Editing a nanobody against glycine cleavage system H protein

The site on this target, the glycine cleavage system H protein from unclassified Nitrosomonadales, posed a problem of mixed chemistry. Its strands and loops placed hydrophobic side chains beside charged ones, so a binder had to cover nonpolar surface without stranding a charge.

Target sequence: MRTINELKFSQDHVWLAHIDSNKYHLGITDFAQDLLGDIVFVDIKLNVAIPPNSPLGIIESVKTASDIVSPANIKVIGLNPLIEKSPETINDKPYETWICEITLDSDVEIDNLLNYEHYLDLIKE

Starting nanobody: QVQLVESGGGLVQAGGSLRLSCAASGSIHKGSRVGWYRQAPGKQRELVAAIRPRNKIVYADSVKGRFTLSRDNAKNTVYLQMNSLKPEDTAVYYCNVFNEELYWGQGTQVTVSS

All structures here were computed, and every effect on binding was a prediction drawn from the modelled interface rather than a measurement. Residues are numbered sequentially along each chain, not by an antibody scheme. Each design was made from, and compared with, the best so far, called the reference. Edits always name binder residues.

Design 1. With Pro53→His in CDR2, the complex was predicted to be far looser than the starting one. Proline had rested against target Phe41, whereas the histidine variant could not be placed reliably. Proline's compact ring may have suited the space or steadied the loop.

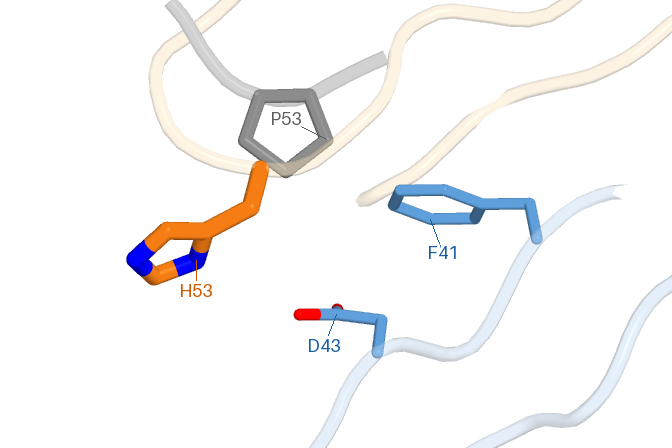
Pro53→His near target Phe41 and Asp43, with the old side chain gray, the new one orange and target residues blue. Here and below, any dashes link polar atoms that lie close in one sampled model; the discussion ignores those that don't recur across predictions.

Design 2. Arg33→His in CDR1 raised predicted binding. Arginine had formed a salt bridge with target Glu60; histidine instead lay against target Phe41 and Ile58, while binder Phe98 picked up target Lys45 and Pro55. A small ring apparently suited this hydrophobic patch better than a long, charged chain. This became the reference.

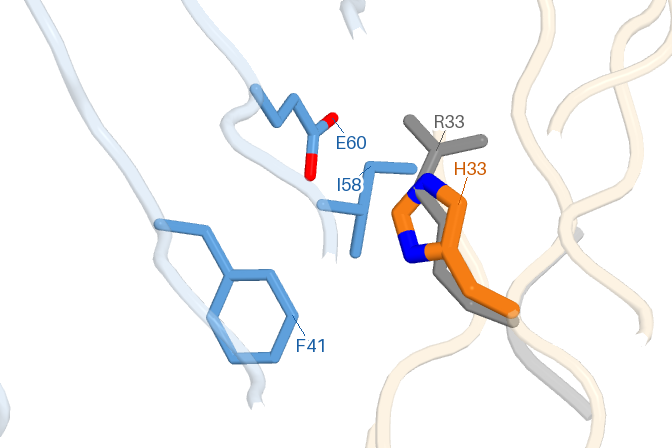
Arg33→His with target Phe41, Ile58 and Glu60.

Design 3. After Arg52→Ala in CDR2, the binder showed a large loss in predicted affinity. Arginine had covered target Phe41 and paired with Glu60, and no dependable binding mode emerged without it. In this background, its removal may have left that carboxylate short of a partner.

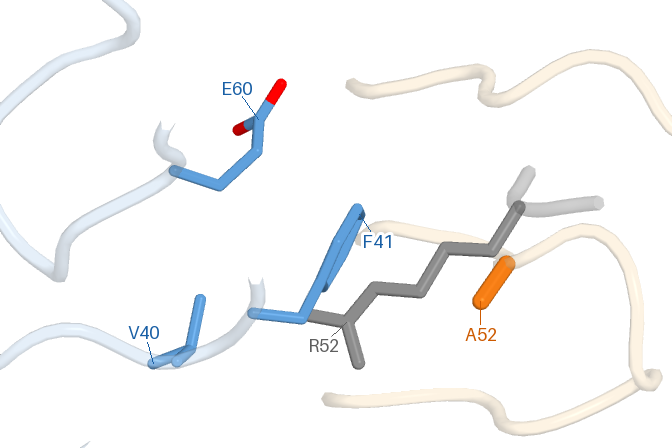
Arg52→Ala with target Val40, Phe41 and Glu60.

Design 4. The complex bearing His33→Tyr and Phe98→Ile was modelled as much looser, with an uncertain arrangement. His33 had touched target Phe41 and Ile58, and Phe98 in CDR3 had spanned target Lys45, Pro55, Gly57 and Ile58. Enlarging one ring or losing the other could have spoiled the fit, but the effects could not be separated.

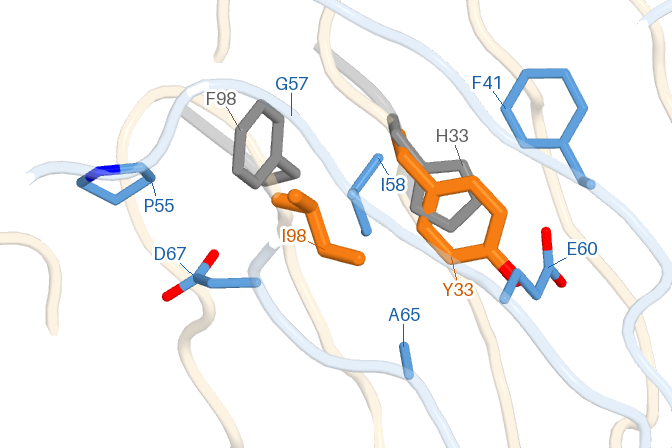
His33→Tyr and Phe98→Ile laid onto the earlier pose, near target Phe41, Pro55, Gly57, Ile58 and Glu60.

Design 5. With His33→Ile and Glu100→Trp, predicted binding fell sharply, and the nanobody found no settled position. The pair replaced the ring beside target Phe41 and Ile58 and put a bulky side chain on the CDR3 residue whose backbone hydrogen-bonded to target Lys45. Either edit could have been responsible.

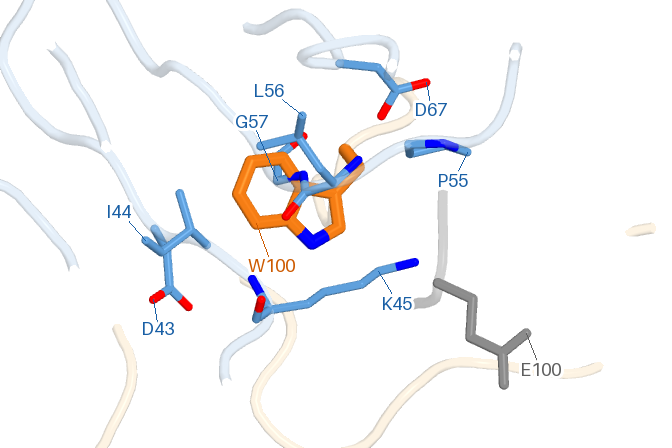
Glu100→Trp laid onto the earlier pose, near target Asp43, Lys45, Pro55 and Asp67.

Design 6. After Glu100→Ile alone, expected affinity dropped far below the reference, leaving no trustworthy pose. Glutamate's hydrogen bond to target Lys45 had used its backbone, yet the side chain evidently mattered. An acid probably suited the neighborhood of that lysine better than a branched hydrocarbon.

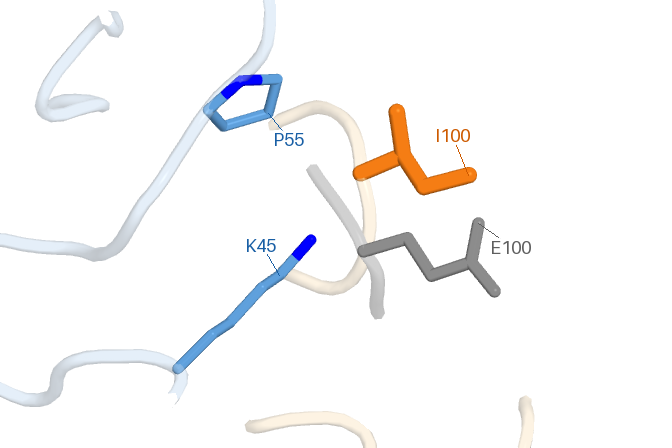
Glu100→Ile with target Lys45 and Pro55.

Design 7. Leu102→Ile in CDR3 gave a far looser predicted complex whose geometry was unresolved. Leucine had fitted against target Ala65 and Ser66, with its backbone hydrogen-bonded to Asp67. Isoleucine is just as nonpolar but branches closer to the backbone, so shape was the likely problem.

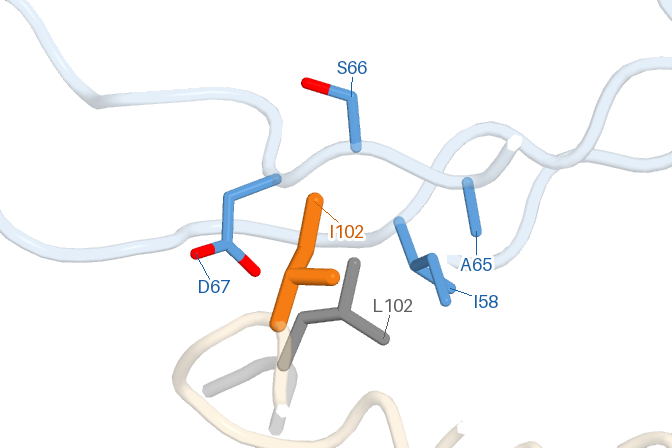
Leu102→Ile laid onto the earlier pose, near target Ile58, Ala65, Ser66 and Asp67.

Design 8. With Asn96→Tyr at the base of CDR3, computed binding went up. Asparagine had only grazed target Ala65, whereas tyrosine reached Glu60 and hydrogen-bonded to it. Supplying that carboxylate with a donor seemingly outweighed binder Phe98's loss of contact with target Lys45 and Pro55. Tyr96 joined His33 in the reference.

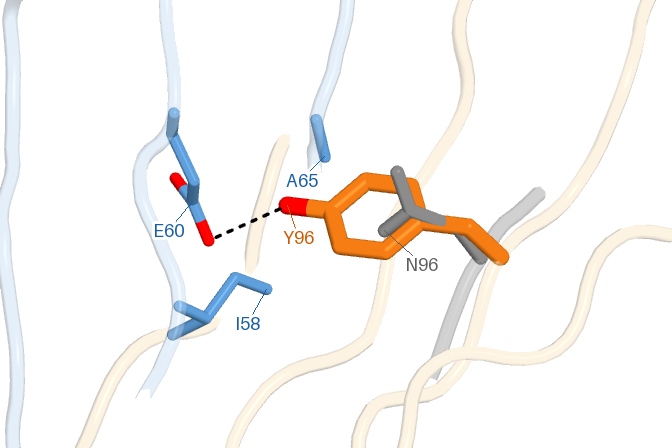
Asn96→Tyr with target Ile58, Glu60 and Ala65.

Design 9. After Arg52→Lys, the binder showed a steep loss in predicted affinity. Lysine kept both the contact with target Phe41 and the salt bridge to Glu60, so the contacts did not explain the result.

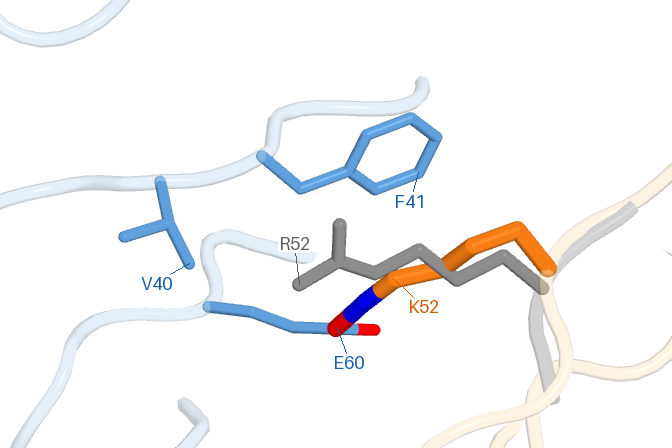
Arg52→Lys with target Val40, Phe41 and Glu60.

Design 10. The complex bearing Arg52→Ala and Glu100→Asp was predicted to be tighter. Ala52 still touched target Phe41, and Asp100 kept the backbone hydrogen bond to target Lys45, although the reference's salt bridges to Glu60 and Lys45 both disappeared. Binder His33 left Phe41 and hydrogen-bonded to Glu60, while binder Leu47 settled against target Val62. Unlike in design 3, Tyr96 was present, and together with His33 it may have made arginine dispensable. Neither edit could be credited alone, and both were carried forward.

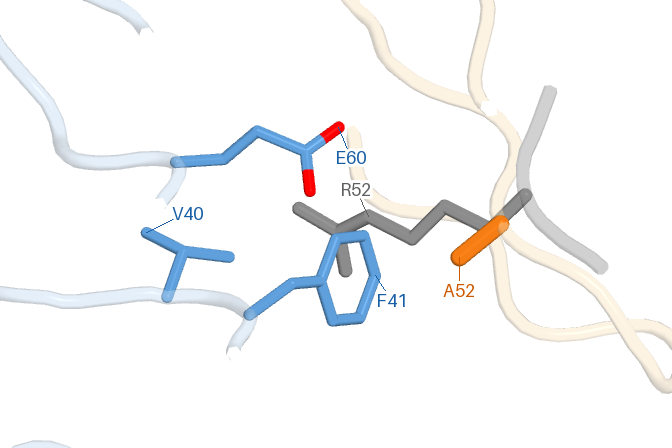
Arg52→Ala with target Val40, Phe41 and Glu60.

Design 11. With Asp100→Glu and Leu102→Phe, predicted binding fell a long way, and no credible pose remained. Both positions had made backbone hydrogen bonds, to target Lys45 and Asp67 respectively. Glutamate had been tolerated in earlier references, which cast suspicion on phenylalanine's bulk beside target Ala65 and Ser66 without isolating it.

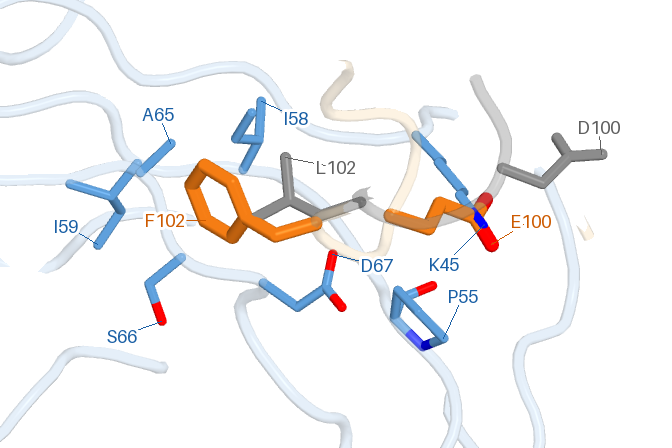
Asp100→Glu and Leu102→Phe laid onto the earlier pose, near target Lys45, Ala65, Ser66 and Asp67.

Design 12. After Pro53→His, now in the newer background, expected affinity declined, though less than in design 1. Proline had only brushed target Asp43, and histidine made fuller contact with it. That added contact did not help, consistent with proline serving to shape CDR2.

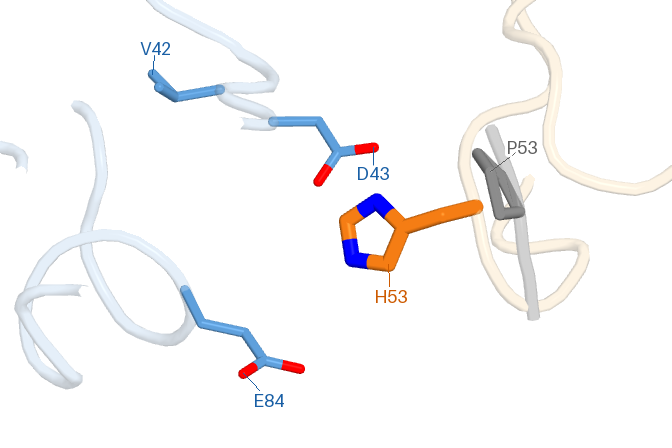
Pro53→His with target Val42, Asp43 and Glu84.

Design 13. Asn99→Gly in CDR3 left the modelled complex far looser. Neither residue made lasting contact with the target, so the cause was probably indirect. Glycine may have made the loop too flexible to hold its neighbors in place.

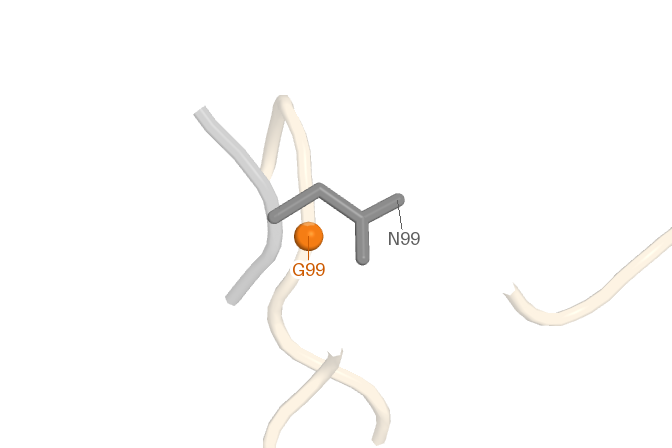
Asn99→Gly, with no target residue close enough to draw.

Design 14. With Glu101→Gly, computed binding went down steeply. Glutamate had leaned on target Pro55, while glycine only skimmed Pro55 and Asp67. Binder Tyr96 also lost target Ala65, although binder Pro53 gained Asp43. Lost side-chain contact and a slacker CDR3 were both plausible causes.

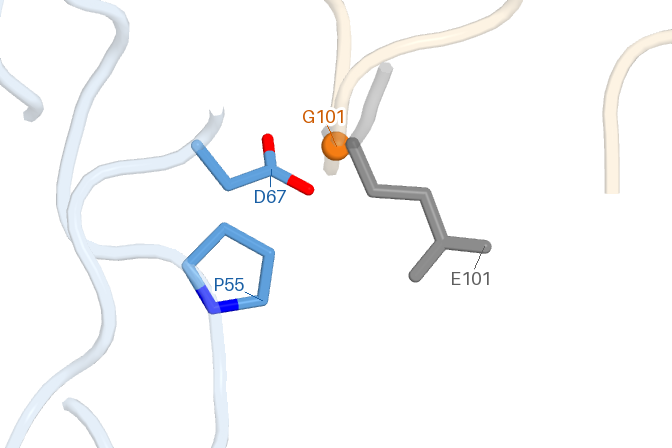
Glu101→Gly with target Pro55 and Asp67.

Design 15. After Phe98→Leu, the binder showed a large predicted loss in affinity and could not be positioned with confidence. Phenylalanine had lain over target Gly57 and Ile58. Glycine leaves the strand's backbone exposed, and a flat ring likely covered it better than a branched chain, in keeping with design 4.

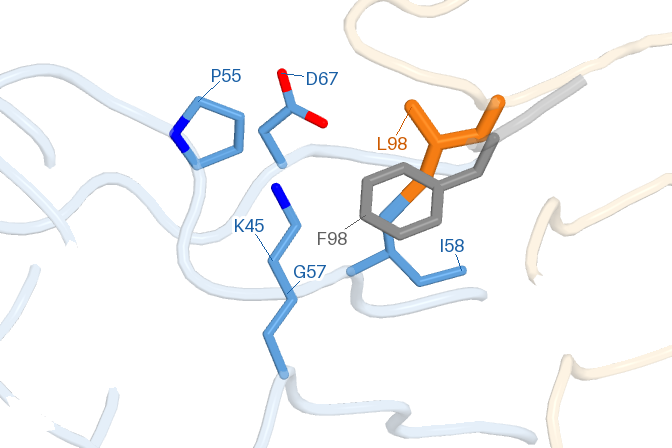
Phe98→Leu with target Lys45, Pro55, Gly57, Ile58 and Asp67.

Design 16. The complex bearing Tyr96→Leu was predicted to be much looser, with no well-defined binding mode. Tyrosine had contacted target Ala65 and Glu60 and hydrogen-bonded to the latter. Leucine has no donor and asparagine had been short, suggesting that this position needed both reach and a polar tip.

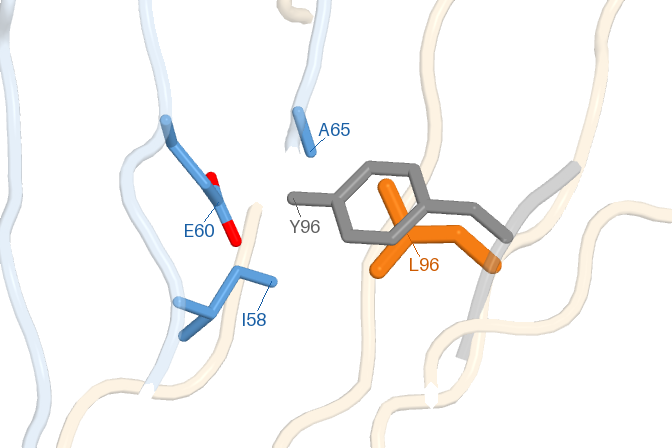
Tyr96→Leu with target Ile58, Glu60 and Ala65.

Design 17. With Val58→Lys in CDR2, predicted binding rose. Both side chains rested on target Val40 and Phe41, so the contacts offered no clear explanation. Lysine's hydrocarbon stem may have preserved the packing while its charge complemented a generally acidic target. This became the reference.

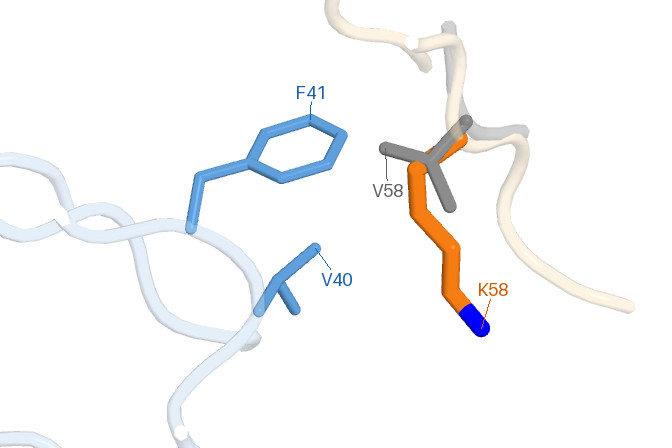
Val58→Lys with target Val40 and Phe41.

Design 18. After Ala50→Gln and Lys56→Phe in CDR2, expected affinity fell far below the reference, and the pose became uncertain. Both original residues had touched target Phe41, and Lys56 had also formed a salt bridge with target Glu84. Crowding at position 50, the lost charge at 56, or both could have been responsible.

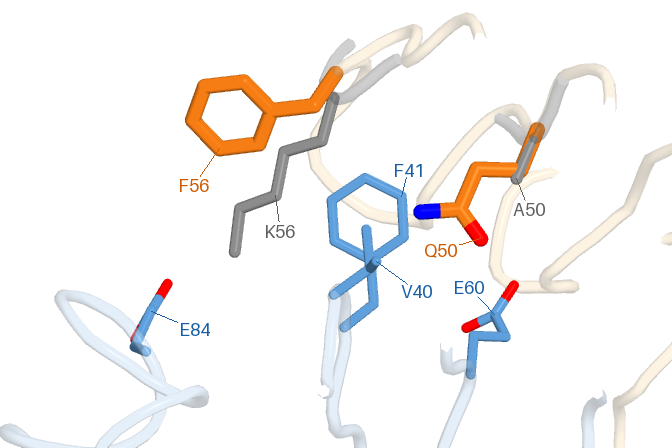
Ala50→Gln and Lys56→Phe laid onto the earlier pose, near target Val40, Phe41, Glu60 and Glu84.

The best design overall was design 17, carrying Arg33→His, Arg52→Ala, Val58→Lys, Asn96→Tyr and Glu100→Asp. It had a confidently modelled interface and was predicted to bind far better than the starting nanobody.

Final sequence: QVQLVESGGGLVQAGGSLRLSCAASGSIHKGSHVGWYRQAPGKQRELVAAIAPRNKIKYADSVKGRFTLSRDNAKNTVYLQMNSLKPEDTAVYYCYVFNDELYWGQGTQVTVSS

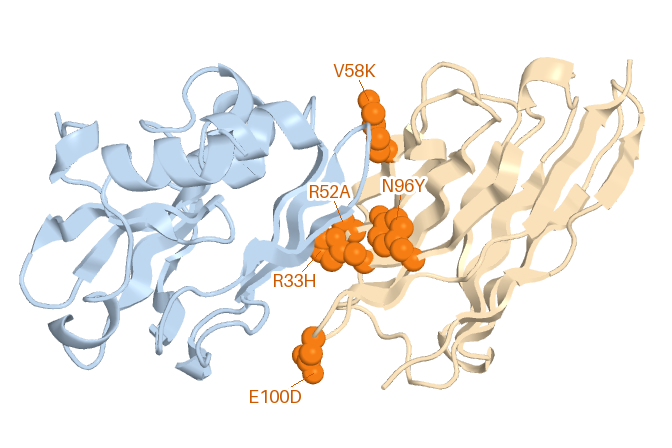
The final complex, with the target pale blue, the binder pale orange and side chains that differ from the start as orange spheres.

The predictions favored a binder that met target Glu60 with ring-borne hydrogen-bond partners, His33 and Tyr96, with His33 also reaching target Asp43 and Ile58. Around target Phe41 they favored small Ala50 and Ala52 alongside Lys56 and Lys58, while binder Arg54 and Lys56 paired with target Glu84. Alanine at 52 was favored only in the design that also had Tyr96 and Asp100.

In CDR3, the preferred residues were an aromatic at 98 over target Gly57 and Ile58, an acid at 100 near Lys45, glutamate at 101 against Pro55, and leucine at 102 against Ala65 and Ser66. Framework residues Tyr37, Gln44, Leu47 and Trp104, never edited, held the target stretch from Ser61 to Ala65.

The predictions argued against glycine at 99 or 101, histidine in place of Pro53, and aliphatic replacements at 96, 98 or 100. Even the conservative edits Leu102→Ile and Arg52→Lys were strongly disfavored, so matching a side chain's chemical class was not enough at this site.